User: The target is an archaeal 16S rRNA (guanine(1405)-N(7))-methyltransferase.

Target sequence: MISALKITTVIDEIVGKVLEKKELSGINPEVAEKIVKEHLTKKVTELARNKRFRNKEYKNFIKIVRAQLRKQYGAFQNPAINREELIRKRDYTGLLKSHQSTKERLKFYPEFYKSIFAVTGKPESIIDIGCGMHPLSLECSGIGKVEYLAADISMKDLKIVQEYFNQNKRIKGRTLLFDAVRDEYNFRKKYDLCFVLKLFEILETTKSHRLTEDIVNQLPAKWVAASFSTKTLSNKPMTRARRIWFEVMLKRLKKNFEIIRIPNEIIYVFKQ

Starting minibinder: SRGELLIRVYEKYFRSGEMTDEEFYDYINYFKRKLGLSDDEYQEIIDIYRRGRDNEALDRILRILRRH

Predicted complex (target, then binder):
């Protein structure tokens, strides 16, 4: 007695088969599922439900989906990015492109900094929590001398950031291996500006948003610039880009805020 | 387990050392939706990954995914 697979199980198996090719494994499974759904037929669905995976028409369907993914998304995949070579050559633009969040922001970094600094003034000290490659964007900021603490959970990213600081003595820079959720906020000074860029949306797991509030209350800075994506996880524009819960939270904490919008990102700037 | 083939794709890619942080989140967010991970399970996976990207971390993540 063999029960047919549900349609959702069929699609999951097909997505798995499609992405089994190594050169395609880096594609977002949501994107792969979308392409599968666009090409899926009743016949292929029935073949998958009956586990006819060796059938020529099923195999050909997998090849067609893979071909479409290579055509549409092959340019995303750059498997040869050598960050150590890029930092050695001082190719900071290449490094900013190597991280998706900074890649999306790359064209808009002058506007990003101009808009934030219009609210905060130019800071003399910055703490950057969940920094990724963002510290390298200081090249677009117009800031000369600055103290910068770059905190992240990725040792690989922090090694690159530290080398950037070594190459640019105008920046009194330090790196810190730091888990924004679990580590104590035992900072000995109050910084002029804290960056928390596209971080809360990946840390916050509950509808109460208590984790985000607890972090905000501990940020050791006069000003905070906290940002969120305006795209869904599948890279589509969000219907409601504003985070009303975050705004309500800031109001309850008696923090006046400014909203800055750049393509793909909404930034809340507030004074502690 | 449900979604086992994609879980094996994820495992192989993770072990290759070529998976980026963003690609990791892409996979786990997809698994959250498709496998019905609770918010607590999702956060546990993220916490494991933040602390280590070694085979022990992967094995712990796989156990959570395979509960479904």
């Amino acid at each position: 007695m063999i029960s047919a697979l549900k349609i959702t199980t069929v699609i999951d198996e097909i997505v798995g088969k499609v992405l089994e090719k190594k050169e395609l494994s880096g594609i977002n499974p949501e994107v792969a599922e979308k392409i599968v759904k666009e090409h899926l037929t009743k016949k292929v669905t029935e073949l998958a439900r009956n586990k006819r995976f060796r059938n020529k028409e099923y195999k050909n369907f997998i090849k067609i989906v893979r071909a479409q993914l290579r055509k549409q998304y092959g340019a995303f995949q750059n498997p040869a990015i050598n960050r150590e070579e890029l930092i050695r050559k001082r190719d900071y633009t290449g490094l900013l492109k190597s991280h998706q969040s900074t890649k999306e922001r790359l064209k808009f970094y002058p506007e990003f900094y101009k808009s934030i600094f219009a609210v905060t003034g130019k800071p003399e000290s910055i703490i950057d929590i969940g920094c990724g490659m963002h510290p390298l964007s200081l090249e677009c900021s117009g800031i000369g001398k600055v103290e910068y603490l770059a905190a992240d959970i990725s040792m690989k990213d922090l090694k690159i950031v530290q080398e950037y600081f070594n190459q640019n003595k105008r920046i009194k820079g330090r790196t810190l291996l730091f888990d924004a959720v679990r580590d104590e906020y035992n900072f000995r000074k109050k910084y002029d500006l804290c960056f928390v860029l596209k971080l809360f949306e990946i840390l916050e797991t509950t509808k109460s948003h208590r984790l985000t509030e607890d972090i905000v209350n501990q940020l050791p800075a006069k000003w905070v610039a906290a940002s969120f994506s305006t795209k869904t996880l599948s890279n589509k524009p969000m219907t409601r880009a504003r985070r009303i819960w975050f705004e309500v939270m800031l109001k309850r904490l008696k923090k006046n805020f400014e909203i800055i919008r750049i393509p793909n990102e909404i930034i809340y700037v507030f004074k502690q | 387990s449900r979604g086992e083939l994609l879980i094996r794709v994820y495992e192989k890619y993770f072990r290759s050392g070529e998976m980026t942080d963003e690609e990791f989140y892409d996979y786990i967010n997809y698994f959250k939706r498709k496998l019905g991970l609770s918010d607590d399970e999702y956060q546990e996976i993220i916490d494991i990954y933040r602390r280590g990207r070694d085979n022990e971390a992967l094995d712990r993540i796989l156990r959570i995914l395979r509960r479904h």

Model: Every structure and binding effect described here is predicted by computation, not measured.

User: Would Y13F hurt the binder's grip on the target?

Model: No, binding is predicted to hold steady. Tyr13, in the binder's first helix, rests against the target's Ser25 and Gly26, and phenylalanine does the same, so the hydroxyl seems dispensable. The starting design remains the parent, the best design so far.

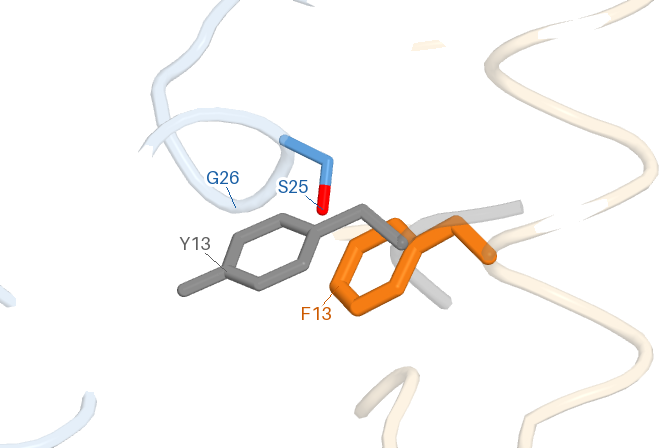
Y13F beside target Ser25 and Gly26, with the old side chain gray, the new one orange and target residues blue. Each close-up shows one of several predicted models, with close polar atoms joined by dashes; the description keeps to bonds found in a majority of the models.

User: Is E22N an improvement or a regression over the parent?

Model: Neither; its predicted binding is on par. Neither glutamate nor asparagine at this second-helix position keeps in contact with the target. The binder shifts and its Lys34 settles against target Asp12, to no clear benefit, so the parent stays.

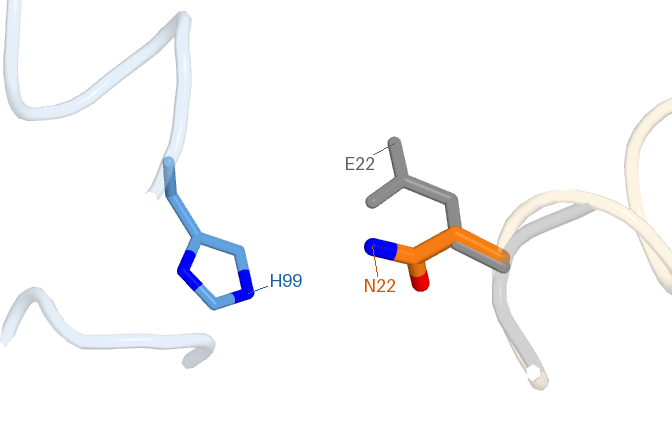
E22N with target His99, the old binder superimposed on the new pose.

User: Does E22S give the target a stronger partner?

Model: No, an equivalent one in the predictions. Serine also finds no lasting contact, suggesting that the negative charge here matters little. The replacement is not kept.

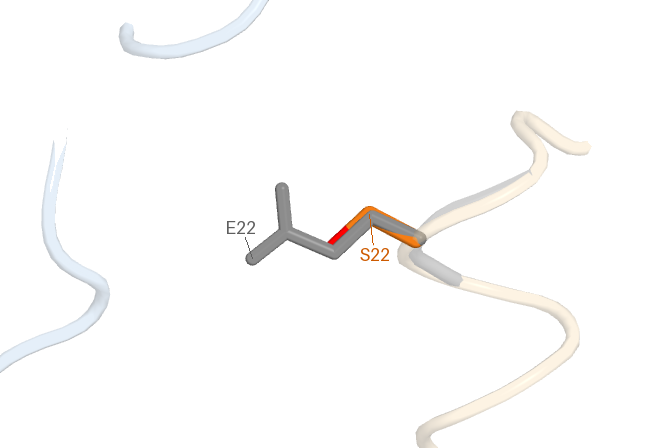
E22S, with the old binder laid onto the new pose and no target residue near enough to draw.

User: Say we put V9E into the binder. Gain, loss, or no real change?

Model: A large predicted loss. Val9, in the first helix, sits against the target's Leu19 and Glu20. The variant cannot be placed reliably, so its contacts are unknown, but a carboxylate probably suits neither a greasy leucine nor another acid. Val9 stays.

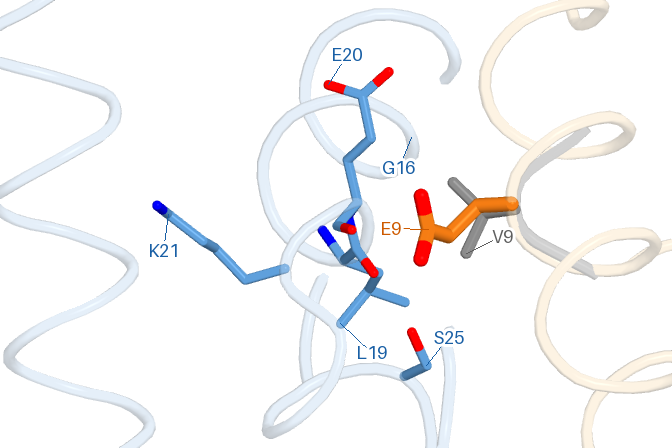
V9E laid onto the parent's pose, near target Gly16, Leu19, Glu20, Lys21 and Ser25.

User: How's binding affected by E23Q?

Model: Positively, by prediction. Glu23, in the second helix, lies against target Gly26. Glutamine keeps that contact and adds a hydrogen bond to the glycine's backbone. Its amide can donate a hydrogen bond where a carboxylate cannot, which plausibly explains the gain. This variant becomes the parent.

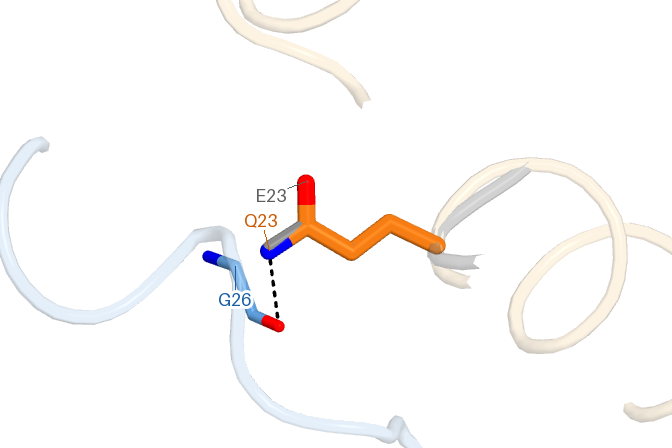
E23Q beside target Gly26, with the old binder aligned to the new pose.

User: Would Y30V loosen the binder's hold?

Model: Yes, it is expected to weaken binding. Tyr30, in the second helix, spans the target's Pro29, Glu30 and Glu33 and hydrogen-bonds to Glu33. Valine still meets Pro29 and Glu30 but seems too short to cover the whole patch. The binder also moves, its Leu6 trading target Val15 for Pro29. Tyr30 is retained.

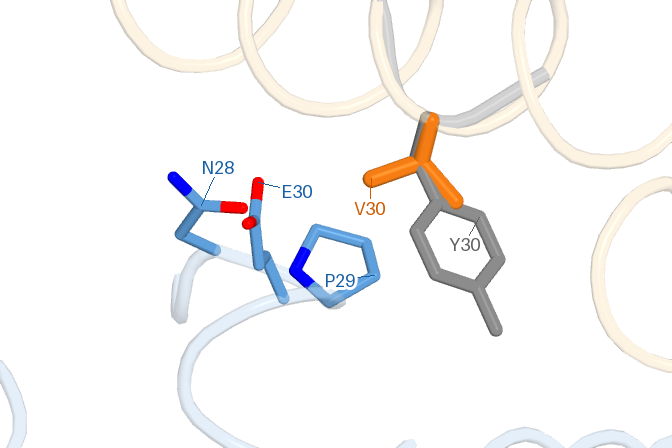
Y30V near target Asn28, Pro29 and Glu30, with the old binder laid onto the new pose.

User: Is Y27W a step forward or back?

Model: Neither; computed binding is about level. Tyr27, in the second helix, touches target Pro29 and hydrogen-bonds to the backbone of target Ser25. Tryptophan loses that bond, keeps Pro29 and reaches target Leu19. As the binder resettles, its Leu5, Leu6 and Val9 pick up the target's Glu20, Asp12 and Gly16, respectively. The added packing may offset the lost bond. The parent is unchanged.

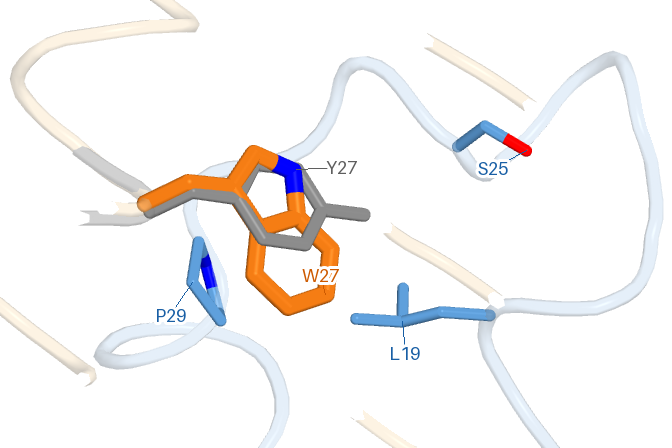
Y27W among target Leu19, Ser25 and Pro29, with the old binder superimposed on the new pose.

User: With Gln23 in place, does Y13F make a stronger partner?

Model: No, it is again predicted to be equivalent. The binder sits differently, but either ring meets the target's Ser25 and Gly26. The parent keeps Tyr13.

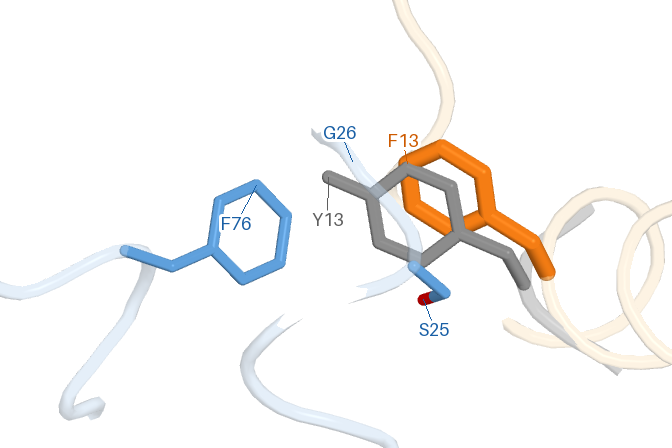
Y13F with target Ser25, Gly26 and Phe76.

User: Suppose we introduce Y30K. Gain, loss, or no real change?

Model: A large loss in modelled binding. Lysine could in principle pair with the target's Glu30 or Glu33, yet no dependable bound arrangement emerges. A flexible, charged chain is apparently a poor substitute for the ring lying across those residues and Pro29. It is discarded.

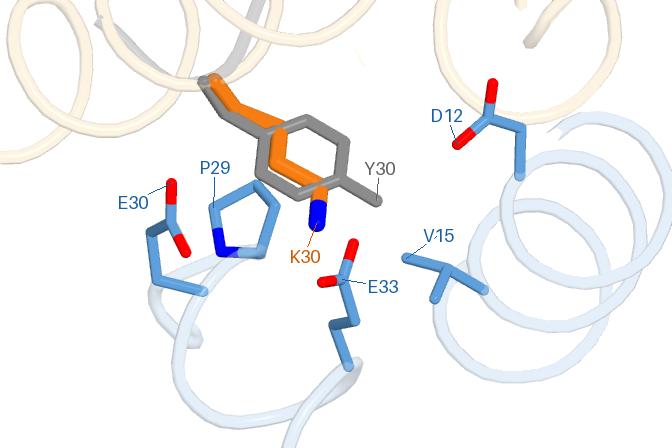
Y30K placed on the parent's pose, near target Asp12, Val15, Pro29, Glu30 and Glu33.

User: How does R2E affect binding?

Model: Very negatively, in the predictions. Arg2, in the binder's opening loop, only grazes target Thr9. Glutamate rests against that threonine but comes close to target Glu13, and the like charges probably repel. The binder shifts: its Val9 gains target Gly16, but its Asp26 and Tyr30 lose their hydrogen bonds to target Asn28 and Glu33. Arg2 stays.

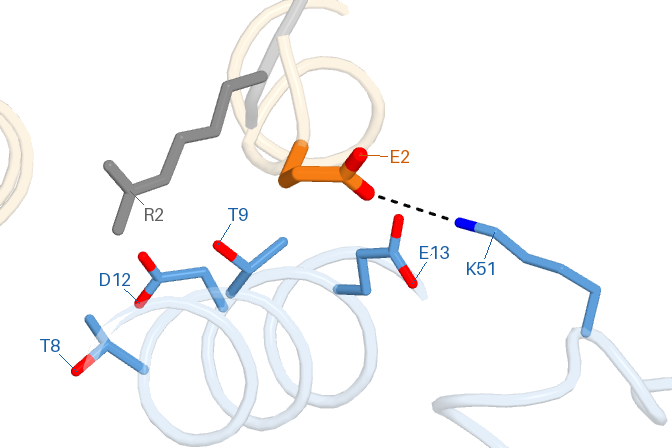
R2E with target Thr8, Thr9, Asp12, Glu13 and Lys51.

User: Would L6M hurt the grip?

Model: No, predicted binding holds steady. Leu6, in the first helix, contacts the target's Val15 and Gly16, and the longer methionine also reaches Leu19 and Pro29. However, the binder moves, and its Tyr30 loses both packing and hydrogen bonding with target Glu33. These changes may cancel out, and Leu6 is kept.

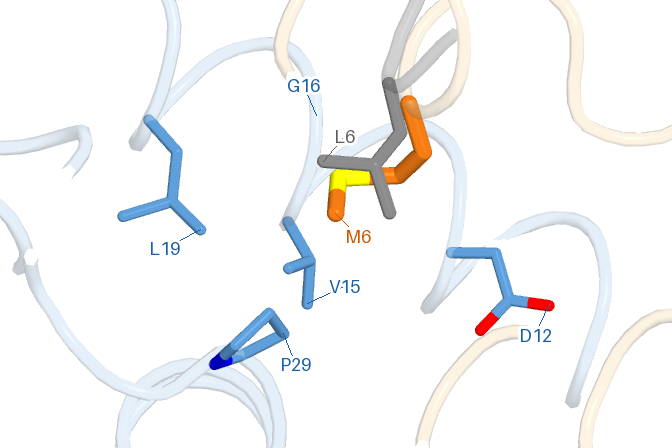
L6M among target Asp12, Val15, Gly16, Leu19 and Pro29.

User: Is Y30T an improvement or a regression?

Model: A severe predicted regression, with no trustworthy placement on the target. Threonine has a hydroxyl, but presumably lacks the reach and flat surface that let tyrosine span the target's Pro29, Glu30 and Glu33. The parent stands.

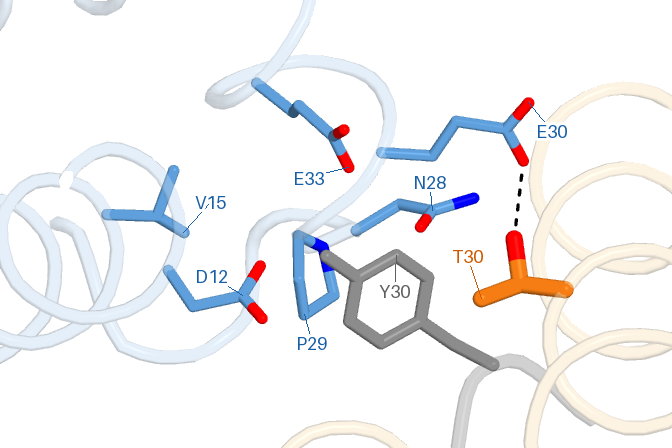
Y30T with target Asp12, Val15, Asn28, Pro29, Glu30 and Glu33.

User: Does Y30I give the target a stronger partner than the parent?

Model: No, a far weaker one is predicted, and it is dropped. Its position on the target is uncertain, so there are no new contacts to compare. Hydrophobicity alone seems unable to replace the tyrosine, though the contacts do not explain why isoleucine fares worse than valine.

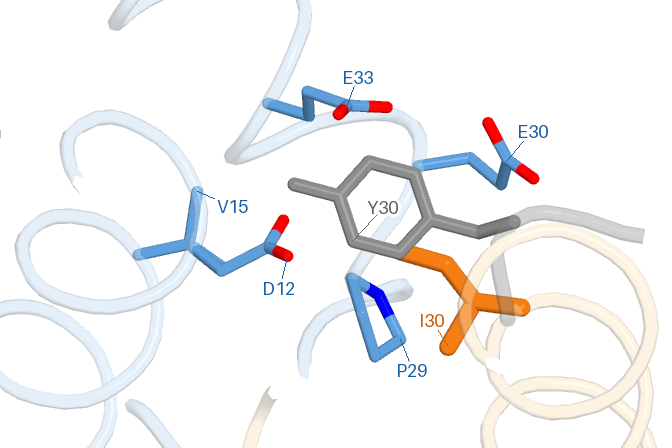
Y30I with target Asp12, Val15, Pro29, Glu30 and Glu33.

User: Say we combine Y13F/E22Q/D26N. Gain, loss, or no real change?

Model: A predicted gain. In the shifted complex, Phe13 keeps the tyrosine's contacts with target Ser25 and Gly26. Gln22 reaches target Met155, whereas Glu22 had no stable partner. Asn26, in the second helix, stays against target Asn28 but lacks the aspartate's hydrogen bond. Y13F alone is neutral and the other replacements are not tried singly, so none can take the credit. All three pass into the new parent.

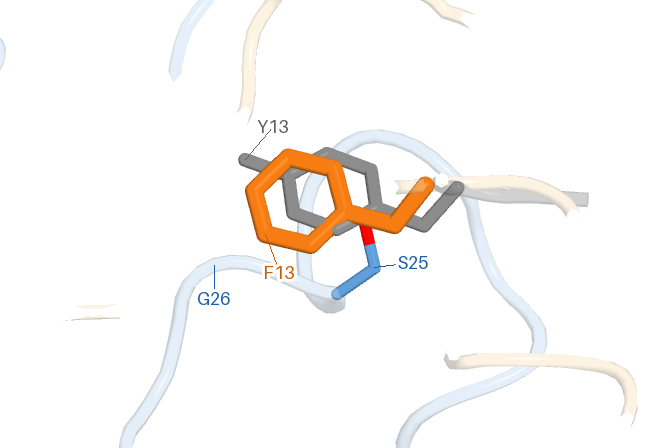
Y13F in the combined variant, beside target Ser25 and Gly26.

User: How's binding affected by V9I?

Model: Negatively, according to the prediction. Isoleucine keeps valine's contacts with target Leu19 and Glu20 and adds Gly16, while the binder's Leu6 loses target Val15. The extra bulk may fit poorly where the helices meet, though the contacts alone do not settle the cause. Val9 remains.

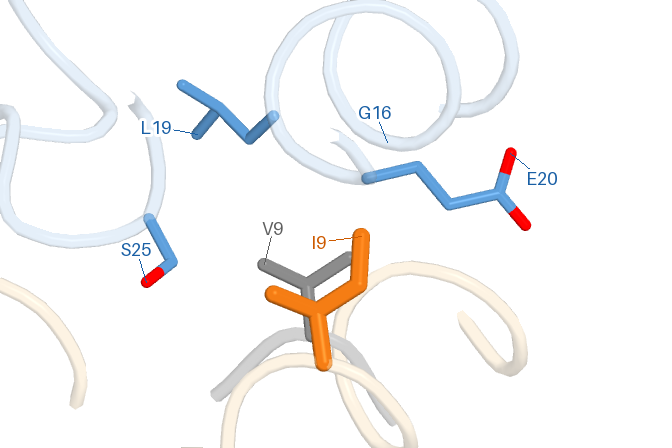
V9I among target Gly16, Leu19, Glu20 and Ser25.

User: Would G3M weaken the binder's hold?

Model: No, it is predicted to improve it. Gly3, in the opening loop, has no side chain and no persistent contact, while methionine leans on target Asp12. That added surface may be what helps, or replacing glycine may steady the start of the helix. The binder shifts and its Leu6 loses target Val15 here too, so that contact appears expendable. This variant becomes the parent.

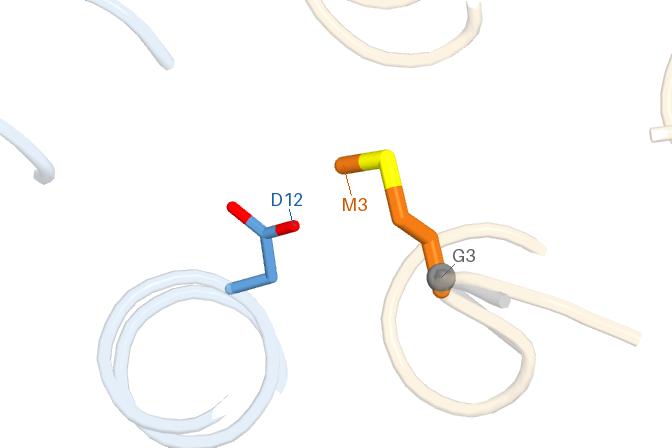
G3M beside target Asp12, with the old binder aligned to the new pose.

User: Is Y30N an improvement or a regression over that parent?

Model: A large regression in computed binding. Asparagine touches target Pro29 and hydrogen-bonds to target Glu30, but gives up tyrosine's packing against both glutamates and its bond to Glu33. The binder moves, bringing its Leu6 against target Pro29 and its Lys34 against target Asp12. These additions apparently cannot make up for the ring, so Tyr30 stays.

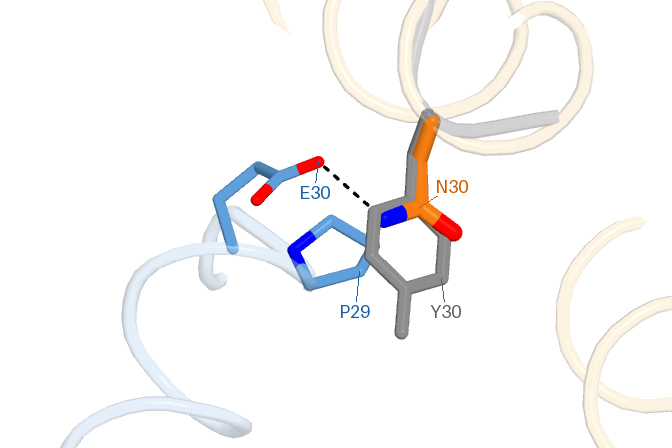
Y30N near target Pro29 and Glu30, with the old binder laid onto the new pose.

User: Which design is best overall?

Model: The one carrying G3M/Y13F/E22Q/E23Q/D26N. It is predicted to bind far better than the starting design, and its interface is modelled with confidence.

Final sequence: SRMELLIRVYEKFFRSGEMTDQQFYNYINYFKRKLGLSDDEYQEIIDIYRRGRDNEALDRILRILRRH

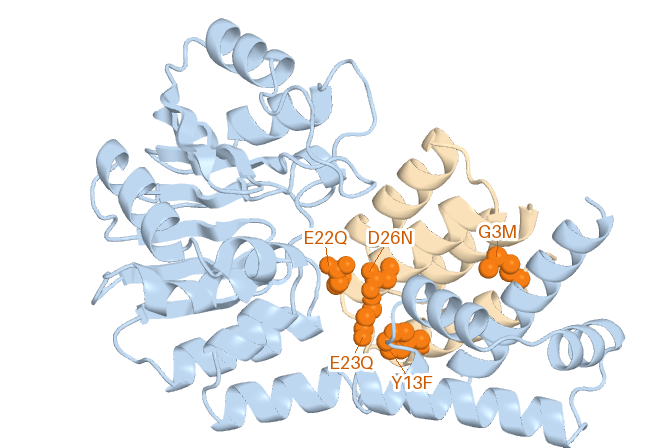
The whole final complex, with the target pale blue, the binder pale orange and side chains that differ from the start as orange spheres.

User: What does this target want from a binder?

Model: Along the binder's first helix, the predictions favor nonpolar side chains. Leu5, Leu6 and Val9 cover the target's Gly16, Lys17, Leu19 and Glu20. Position 9 does best with compact valine, while position 6 also accepts methionine. Either phenylalanine or tyrosine serves at 13, against target Ser25 and Gly26. Just before the helix, methionine at 3 is preferred to glycine and reaches target Asp12.

On the second helix, they strongly favor Tyr30 across the target's Pro29, Glu30 and Glu33. Its ring probably matters more than its hydrogen bond, which L6M loses at no net cost. Position 23 benefits from an amide that bonds to the backbone of target Gly26, and position 27 takes tyrosine or tryptophan. Gln22 and Asn26 are supported only as part of a combination. In the final model, Asn26 does hydrogen-bond to target Asn28, while Gln22 no longer shows its contact.

The binder's Arg33 forms salt bridges with target Glu30 and Glu33, and its Lys34 with target Asp12 and Glu33. Positive charge looks well suited there, although neither position is varied. Also untested are the binder's loop residues Gly17 and Glu18, which meet target Lys156 and Ala80.

The predictions argue against glutamate at binder positions 2 and 9, near the target's own acids, against extra bulk at 9, and against giving up the tyrosine at 30.